# Minibinder against a bacterial cyclic nucleotide-binding domain protein

Target, a cyclic nucleotide-binding domain-containing protein from the Bacteroidota/Chlorobiota group: MENLKRALSFGGILGEGDIEEITADFTVHHLKPGQHFITPGEVSGQLAFVDEGVFRIYVTNDEQEEATRYFMRKNQFMMDIDCFYNHRPAESGVQAVTEARLLITQRDEWLRSSERIPKLFILTKTLTEMALINKIKDNDFLHFGTAKQRYLEFMKRYPDLALSVPQQYIASYLQITPQSLSRIRREAVNHHP

Starting binder, a 63-residue minibinder: MSYKKKLKILRKLSAKFSKKMKKVFKGDGDPKKMEKILKKFMEKAQRIIDRDEDDEEELEEEE

In silico complex, binder last:
């Protein structure tokens, strides 16, 4: 719970007593690679904090092809906005790609805490805005460059993800084939005579 | 859509959120009004991310 308490302490917006009350609503959940936090089509009223591990967020196109949109990792919060606020089926899947540990609370518990602690609405917005800025910046290189340039930039920005995430999901995220990624990785290793 | 356009849109949403939320805090402090303001921010912000994968022209029209 220490990572969650630290995350909730951002900006000094909440007091320690409030953080303790909010944290008490979270329970620990372990996931293996391949297990879902949110399955597409599911209606989930859950908010999760990633205590350890990596998740991918993916969608499926009309041809049943999966596209990895982005990754979520340690110290980030996850929810599906339509599920959480509108009780609608999830359009995206949220799946562990490593061993993972989530701290999870329910929609009703979070909303009751927000009503008791109105500054939690401010913290929620602040954390969401920070995550969005990072995602917008993180995806800028996907619109430019060759497959090799995109891979090299990914390696530079996210060496932790490059080491922990299976190559098939990295290829999906970079919008290249697994075969192209394998070739690019081999060329980088074999550059030395 | 360029990342600069997305950041501009997010900045506008953030300013609108802050203005509306300050009014509620100074007023009756109604948590239901606060929830509506946050929900609207979250929904519009999610559309910024989702459009990056679909169609840049649609994102420009919803400003």
């Amino acid at each position: 719970m220490e990572n969650l308490k630290r995350a909730l302490s951002f900006g000094g917006i909440l007091g320690e007593g409030d953080i303790e009350e909010i944290t008490a609503d979270f329970t620990v959940h372990h996931l293996k690679p391949g297990q879902h936090f949110i399955t597409p089509g599911e209606v989930s009223g859950q908010l999760a904090f990633v205590d350890e591990g990596v998740f991918r967020i993916y969608v499926t196109n009309d041809e049943q092809e999966e596209a990895t949109r982005y990754f979520m990792r340690k110290n980030q919060f996850m929810m599906d906005i339509d599920c959480f606020y509108n009780h609608r089926p999830a359009e995206s899947g949220v799946q562990a790609v490593t061993e993972a540990r989530l701290l999870i609370t329910q929609r009703d518990e979070w909303l009751r805490s927000s009503e008791r602690i109105p500054k939690l609405f401010i913290l929620t917005k602040t954390l969401t805005e920070m995550a969005l800025i990072n995602k917008i910046k993180d995806n800028d290189f996907l619109h430019f460059g060759t497959a090799k340039q995109r891979y090299l930039e990914f390696m530079k920005r996210y060496p932790d993800l490059a080491l922990s995430v299976p190559q098939q999901y990295i290829a999906s995220y970079l919008q290249i084939t697994p075969q192209s990624l394998s070739r690019i990785r081999r060329e980088a290793v074999n550059h030395h005579p | 859509m360029s990342y600069k356009k997305k950041l501009k849109i997010l900045r506008k949403l953030s300013a609108k959120f802050s203005k509306k939320m300050k009014k509620v805090f100074k007023g009756d402090g109604d948590p239901k009004k606060m929830e509506k303001i946050l929900k609207k921010f979250m929904e519009k912000a999610q559309r910024i991310i989702d459009r990056d994968e679909d169609d840049e022209e649609e994102l420009e029209e919803e400003e």

Structures and outcomes alike are computed, not measured: the effect of each mutation is inferred from how a structure prediction model rates the interface. Whether any of these designs really binds is unknown.

## The site

The binder lays two helices against a mostly helical surface of the target. Binder helix 1 runs from Tyr3, beside target Ile136, Lys137 and Asp140, to Phe25, beside target Pro118 and Ile122. Between them, Leu7 and Leu10 meet target Ile133, and Phe17 covers Ile122 and Lys125.

Binder helix 2 starts near target Glu115 with Pro31. Its Met34 and Leu38 share target Phe121, and Met42 fills a pocket formed by target Met79, Ile81, Tyr85 and Thr128. Polar contacts frame this greasy core: binder Ser14 hydrogen-bonds to target Lys125 and Glu129, while binder Lys39 and Glu43 both reach target Asn86.

Each trial below is compared with the incumbent, the best design so far.

## Trial 1: Leu10 to Lys, Phe17 to Leu, Pro31 to Ala

With Leu10 to Lys, Phe17 to Leu and Pro31 to Ala together, the modelled interface deteriorates greatly, and the incumbent stays. In the incumbent, Leu10 sits against target Glu129, Leu132 and Ile133, Phe17 against Ile122 and Lys125, and Pro31 against Glu115. The model finds no reliable placement for the variant, so no new contacts can be read. A charged lysine in Leu10's nonpolar surroundings is a likely problem, but the three mutations cannot be separated.

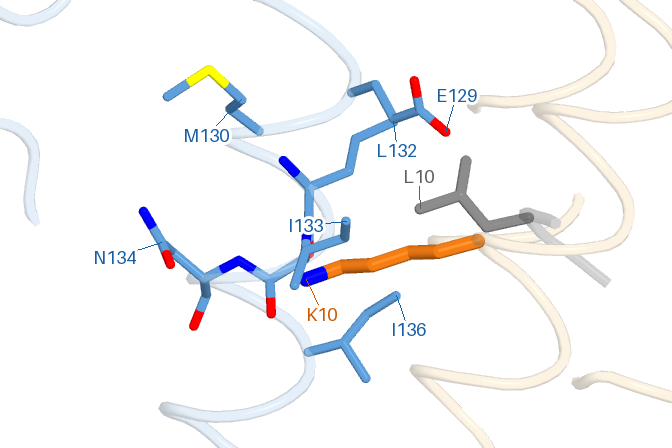
Leu10 to Lys laid onto the earlier design's pose, with the old side chain gray, the new one orange and target residues including Glu129, Leu132 and Ile133 blue. Dashes in these pictures mark polar contacts in a single prediction; a bond that most other predictions lack is treated as absent in the text.

## Trial 2: Ser18 to Asn

Ser18 to Asn improves the modelled interface greatly and becomes the incumbent. Position 18 lies on helix 1 at the edge of the contact area, where serine only grazes target Lys125. Asparagine is larger and still polar, yet its contact is just as light. The contacts therefore don't explain the size of the gain.

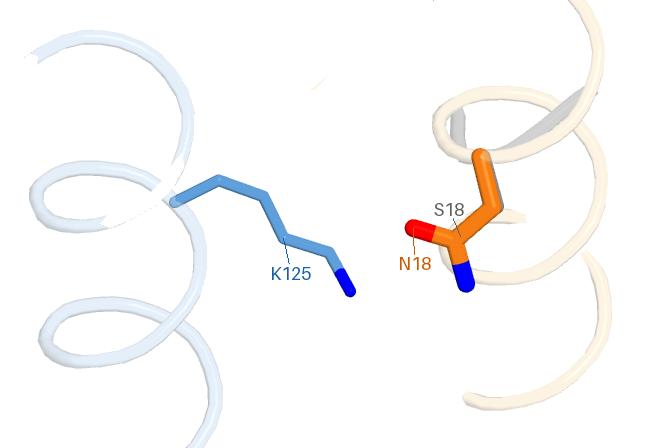
Ser18 to Asn beside target Lys125.

## Trial 3: Tyr3 to Phe, Lys32 to Leu, Met42 to Phe

The modelled interface deteriorates greatly when Tyr3 to Phe, Lys32 to Leu and Met42 to Phe are combined, so the incumbent is kept. Before the change, Tyr3 touches target Ile136, Lys137 and Asp140, Lys32 forms a salt bridge with target Glu115, and Met42 fills its pocket around Tyr85. Afterwards the predicted pose is too uncertain to interpret. Leucine cannot replace the charge pairing of Lys32, which may contribute, though the blame can't be divided among the three.

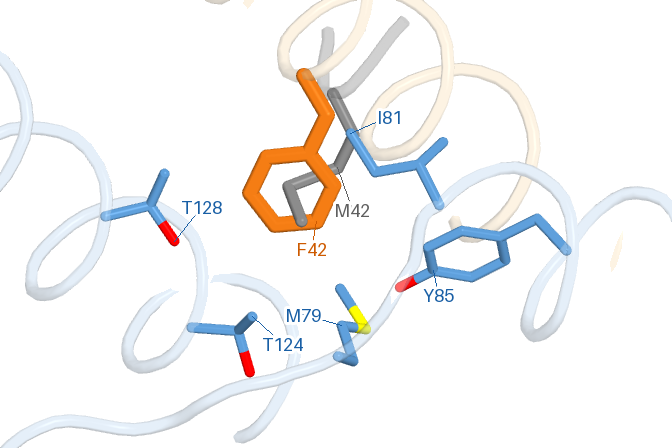
Met42 to Phe near target Met79, Ile81, Tyr85, Thr124 and Thr128.

## Trial 4: Glu35 to His

Glu35 to His gives an improved modelled interface and is carried forward as the incumbent. On helix 2, Glu35 lies against target Phe121 but brings its negative charge close to target Glu115. Histidine keeps the Phe121 contact, also touches Leu111 and hydrogen-bonds to Glu115. Binder Met21 gains contact with Phe121 as well. Swapping a like-charge clash for a hydrogen bond is the probable reason.

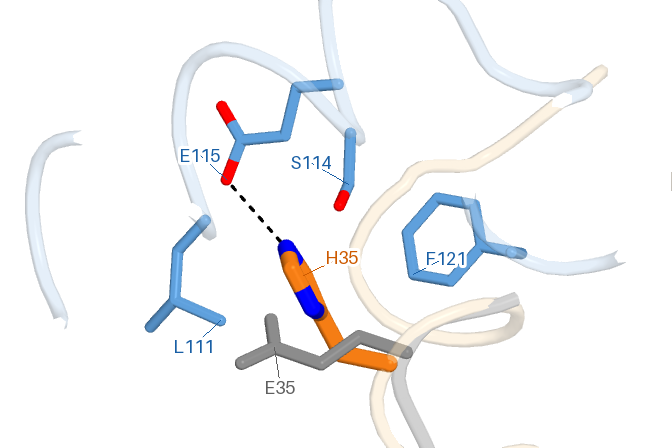
Glu35 to His near target Leu111, Ser114, Glu115 and Phe121.

## Trial 5: Tyr3 to Arg, His35 to Asn, Glu43 to Ala

Together, Tyr3 to Arg, His35 to Asn and Glu43 to Ala make the modelled interface deteriorate greatly; the incumbent remains. Arg3 does form a salt bridge with target Asp140 and keeps Ile136, but it leaves Lys137. Asn35 holds on to Phe121 while losing Leu111 and the hydrogen bond to Glu115. Ala43 has no polar group in its side chain to replace Glu43's hydrogen bond to target Asn86. Binder Met21 also leaves Phe121. These losses probably outweigh the new salt bridge, but no single mutation can be held responsible.

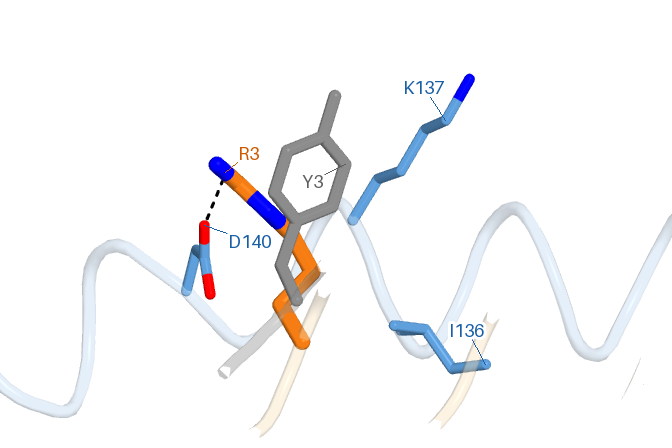
Tyr3 to Arg near target Ile136, Lys137 and Asp140.

## Trial 6: Ala45 to Asn

Ala45 to Asn causes a large deterioration in the modelled interface, leaving the incumbent in place. Ala45 is a small residue on helix 2 that lightly brushes target Leu132. Asparagine makes fuller contact with Leu132 and Thr128, and neighbouring Ile48 gains Leu132, but binder Leu7 loses target Ile133. The extra bulk may disturb how the helices settle, so that more contact at position 45 comes with a worse fit overall.

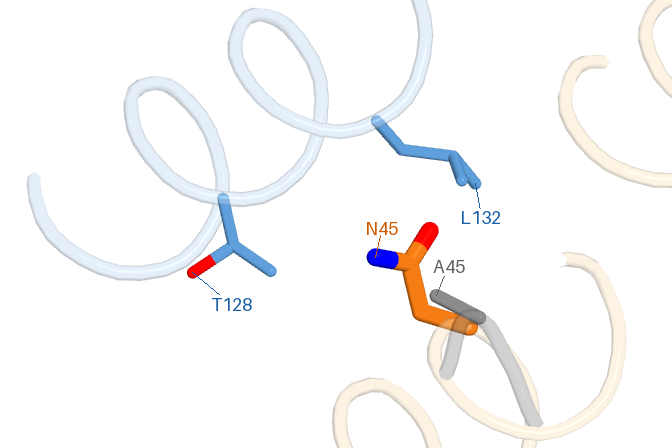
Ala45 to Asn near target Thr128 and Leu132.

## Trial 7: Met34 to Ile

Met34 to Ile deteriorates the modelled interface greatly and is not kept. In the incumbent, Met34 lies on helix 2 against target Pro118 and Phe121. With isoleucine, the model no longer commits to a binding pose. Both side chains are nonpolar and similar in size, so the contacts offer no clear reason for so large a drop.

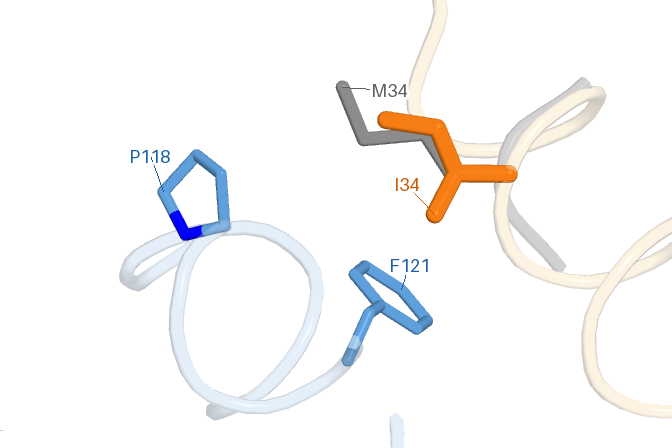
Met34 to Ile near target Pro118 and Phe121.

## Trial 8: Asn18 to His

With Asn18 to His the modelled interface deteriorates, and the incumbent holds. Asparagine merely skims target Lys125, whereas histidine both rests against that lysine and hydrogen-bonds to it. On contacts alone this should look like a gain, so they don't explain the result. A closer local contact is evidently no guarantee of a better predicted interface.

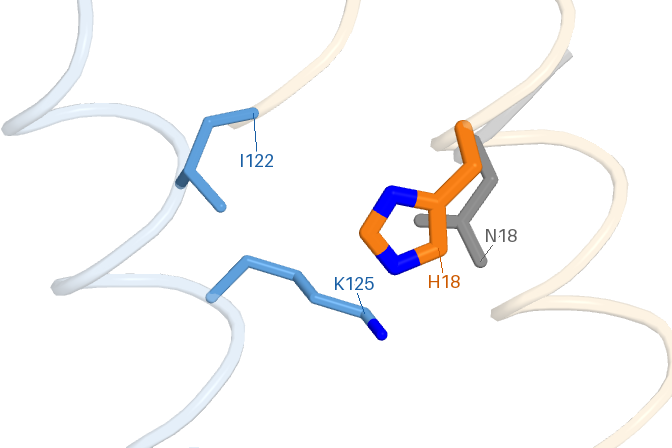
Asn18 to His near target Ile122 and Lys125.

## Trial 9: Leu38 to Ala

Leu38 to Ala brings a large deterioration of the modelled interface, so the incumbent is unchanged. Leu38 faces the target from the middle of helix 2, covering Phe121, Thr124 and Lys125. Alanine reaches only Phe121. The shorter side chain probably leaves nonpolar surface poorly covered at the centre of the site.

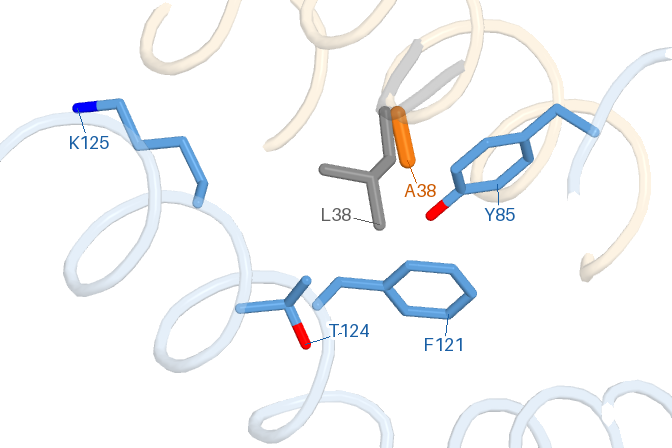
Leu38 to Ala near target Tyr85, Phe121, Thr124 and Lys125.

## Trial 10: Leu10 to Ile

Leu10 to Ile leaves the modelled interface essentially unchanged, and the incumbent is retained. Leucine makes solid contact with target Glu129, Leu132 and Ile133. Isoleucine touches the same three more lightly, along with Ile136, while binder Phe41 picks up contact with Glu129. Both residues are nonpolar and equal in size, which may be why the exchange costs so little.

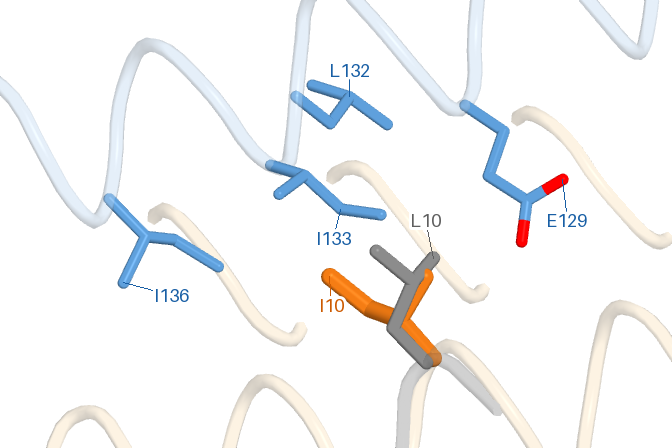
Leu10 to Ile near target Glu129, Leu132, Ile133 and Ile136.

## Trial 11: Leu7 to Lys, Phe17 to Tyr, Ala45 to Leu

The combination of Leu7 to Lys, Phe17 to Tyr and Ala45 to Leu makes the modelled interface deteriorate greatly, and the incumbent stays. Leu7 contacts target Ile133 and Ile136; Lys7 keeps only a faint touch on Ile136. Tyr17 gives up Ile122, stays on Lys125 and hydrogen-bonds to the backbone of Phe121. Leu45 presses on Thr128 and Leu132, with Ile48 also reaching Leu132, while Tyr3 loses Asp140. Putting a charge at nonpolar position 7 is a plausible cost, but the trial doesn't isolate it.

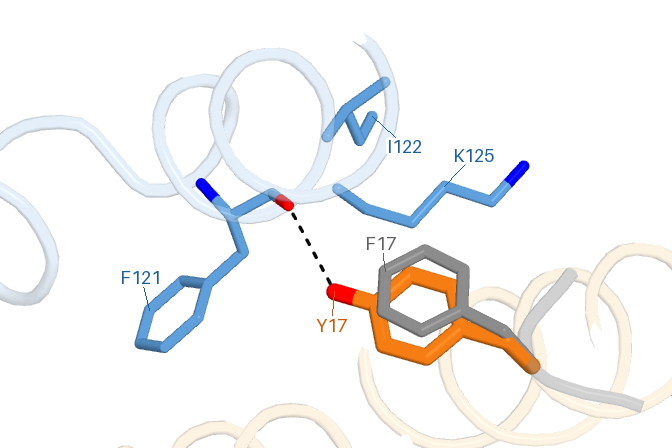
Phe17 to Tyr near target Phe121, Ile122 and Lys125.

## Trial 12: Met34 to Phe

Met34 to Phe produces a large deterioration in the modelled interface, and the incumbent is kept. Phenylalanine touches the same target residues as methionine, Pro118 and Phe121. The listed contacts therefore give no explanation, even though an aromatic side chain next to Phe121 might seem attractive.

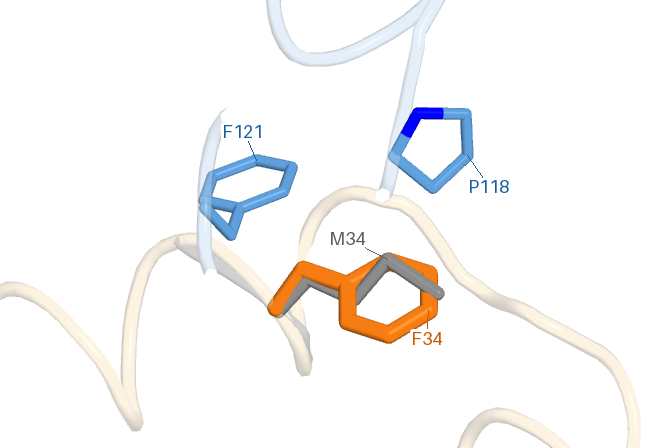
Met34 to Phe near target Pro118 and Phe121.

## Trial 13: Tyr3 to Ser, Lys5 to Glu, Ala45 to Gly

Tyr3 to Ser, Lys5 to Glu and Ala45 to Gly together improve the modelled interface, and this design becomes the incumbent. Tyr3 touches target Ile136, Lys137 and Asp140. Ser3 gives up Lys137 but keeps Ile136, and hydrogen-bonds to Asp140 through both its side chain and its backbone. Position 5 has no steady target contact before or after, and Gly45 grazes Leu132 much as alanine does.

Elsewhere, Leu10 gains Ile136 and Phe41 gains Glu129, though binder Glu43 now sits near the like charge of target Asp82. The new polar contacts to Asp140 may help, but the credit can't be assigned to one mutation.

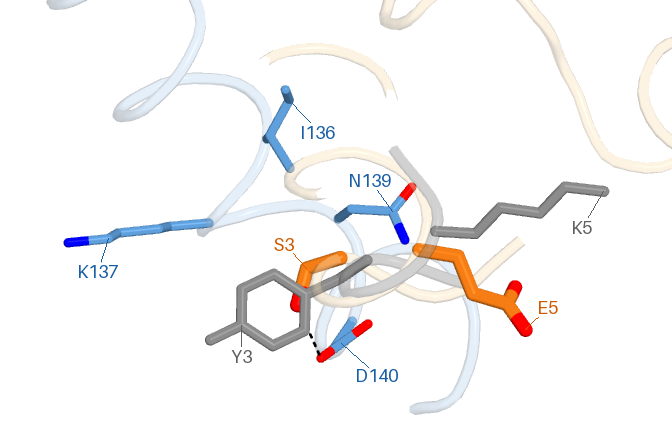
Tyr3 to Ser and Lys5 to Glu near target Ile136, Lys137, Asn139 and Asp140.

## Trial 14: Ile48 to Met

Ile48 to Met makes no real difference to the modelled interface, so the incumbent stands. Position 48, on helix 2, rests against target Ile136 with either side chain. Both are nonpolar and of similar size, which plausibly makes them interchangeable here.

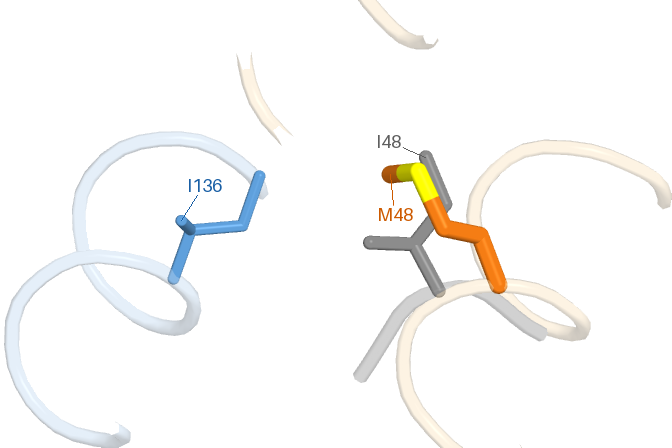
Ile48 to Met near target Ile136.

## Trial 15: Met34 to Ala

Met34 to Ala leaves the modelled interface about level, and the incumbent is retained. Alanine keeps contact with target Phe121 but loses Pro118. That loss seems affordable, perhaps because neighbouring side chains still cover the area. Phe25, for one, also touches Pro118.

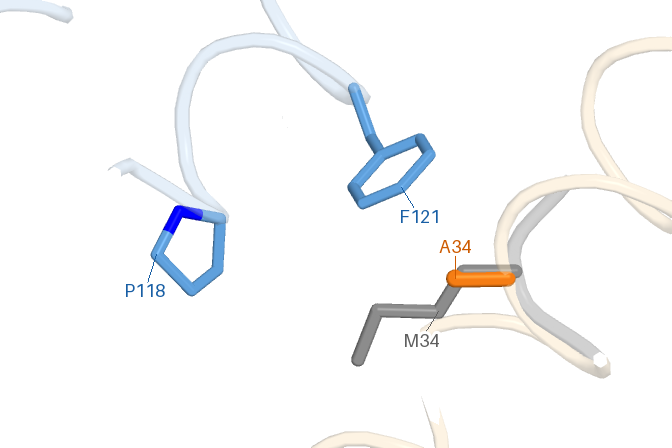
Met34 to Ala near target Pro118 and Phe121.

## Trial 16: His35 to Arg, Leu38 to Asp, Phe41 to Trp

His35 to Arg, Leu38 to Asp and Phe41 to Trp together deteriorate the modelled interface, so the incumbent is not replaced. Arg35 forms a salt bridge with target Glu115 and keeps Phe121, but loses Leu111. Asp38 hydrogen-bonds to Tyr85 and still touches Phe121, while Thr124 and Lys125 are lost. Trp41 keeps Lys125 and Glu129, adds Leu132 and hydrogen-bonds to Thr128.

On helix 1, Leu10 loses Glu129 and Phe17 loses Ile122. A charged aspartate in place of nonpolar Leu38 is a likely weakness, though the three mutations remain entangled.

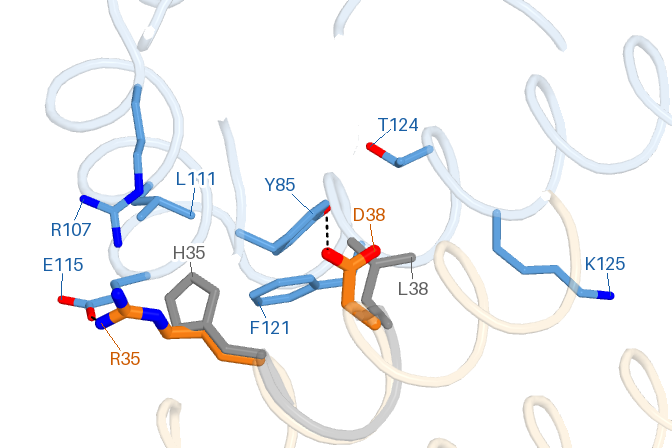
His35 to Arg and Leu38 to Asp near target residues including Tyr85, Leu111, Glu115, Phe121 and Lys125.

## The best design

The best design is the incumbent from trial 13. It carries Tyr3 to Ser, Lys5 to Glu, Ser18 to Asn, Glu35 to His and Ala45 to Gly, and its modelled interface is greatly improved over the start, with a confidently predicted pose.

Final binder: MSSKEKLKILRKLSAKFNKKMKKVFKGDGDPKKMHKILKKFMEKGQRIIDRDEDDEEELEEEE

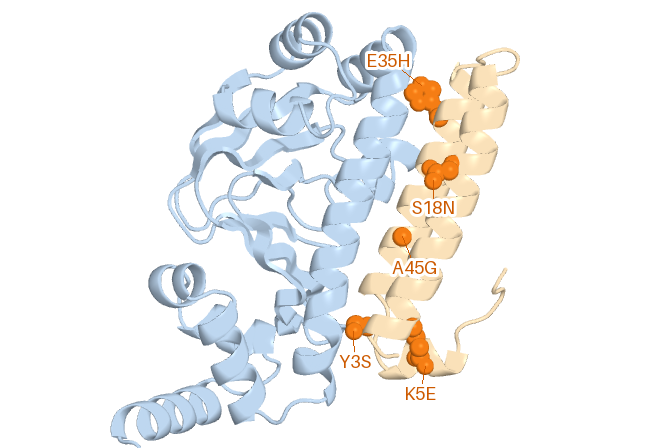
The whole final complex, with the target pale blue, the binder pale orange and the side chains that differ from the start shown as orange spheres.

## What this target wants from a binder

The predictions favor a nonpolar core along both binder helices. Leu38 is the clearest case: it covers target Phe121, Thr124 and Lys125, and trimming it to alanine alone is very costly. Position 10 accepts leucine or isoleucine beside target Leu132 and Ile133, and position 48 accepts isoleucine or methionine against Ile136. Lysine at position 7 or 10, and aspartate at 38, appear only in combinations that do worse, so avoiding charge there is sensible but not proven.

Position 34 is particular. Methionine and alanine come out about level, while isoleucine and phenylalanine do far worse for reasons the contacts don't reveal. Position 45 appears to want a small residue: asparagine alone is very harmful, leucine fails in company, and glycine belongs to a winning combination.

At the polar edges, position 35 favors histidine over glutamate near target Glu115, where a negative charge is best avoided. Position 18 favors asparagine over both serine and histidine, although its contacts don't show why. Serine at position 3 suits target Asp140 in the best design, with its own share of the gain unresolved. More broadly, added contacts or a new salt bridge don't ensure a better prediction; the fit of the whole interface has to survive the change.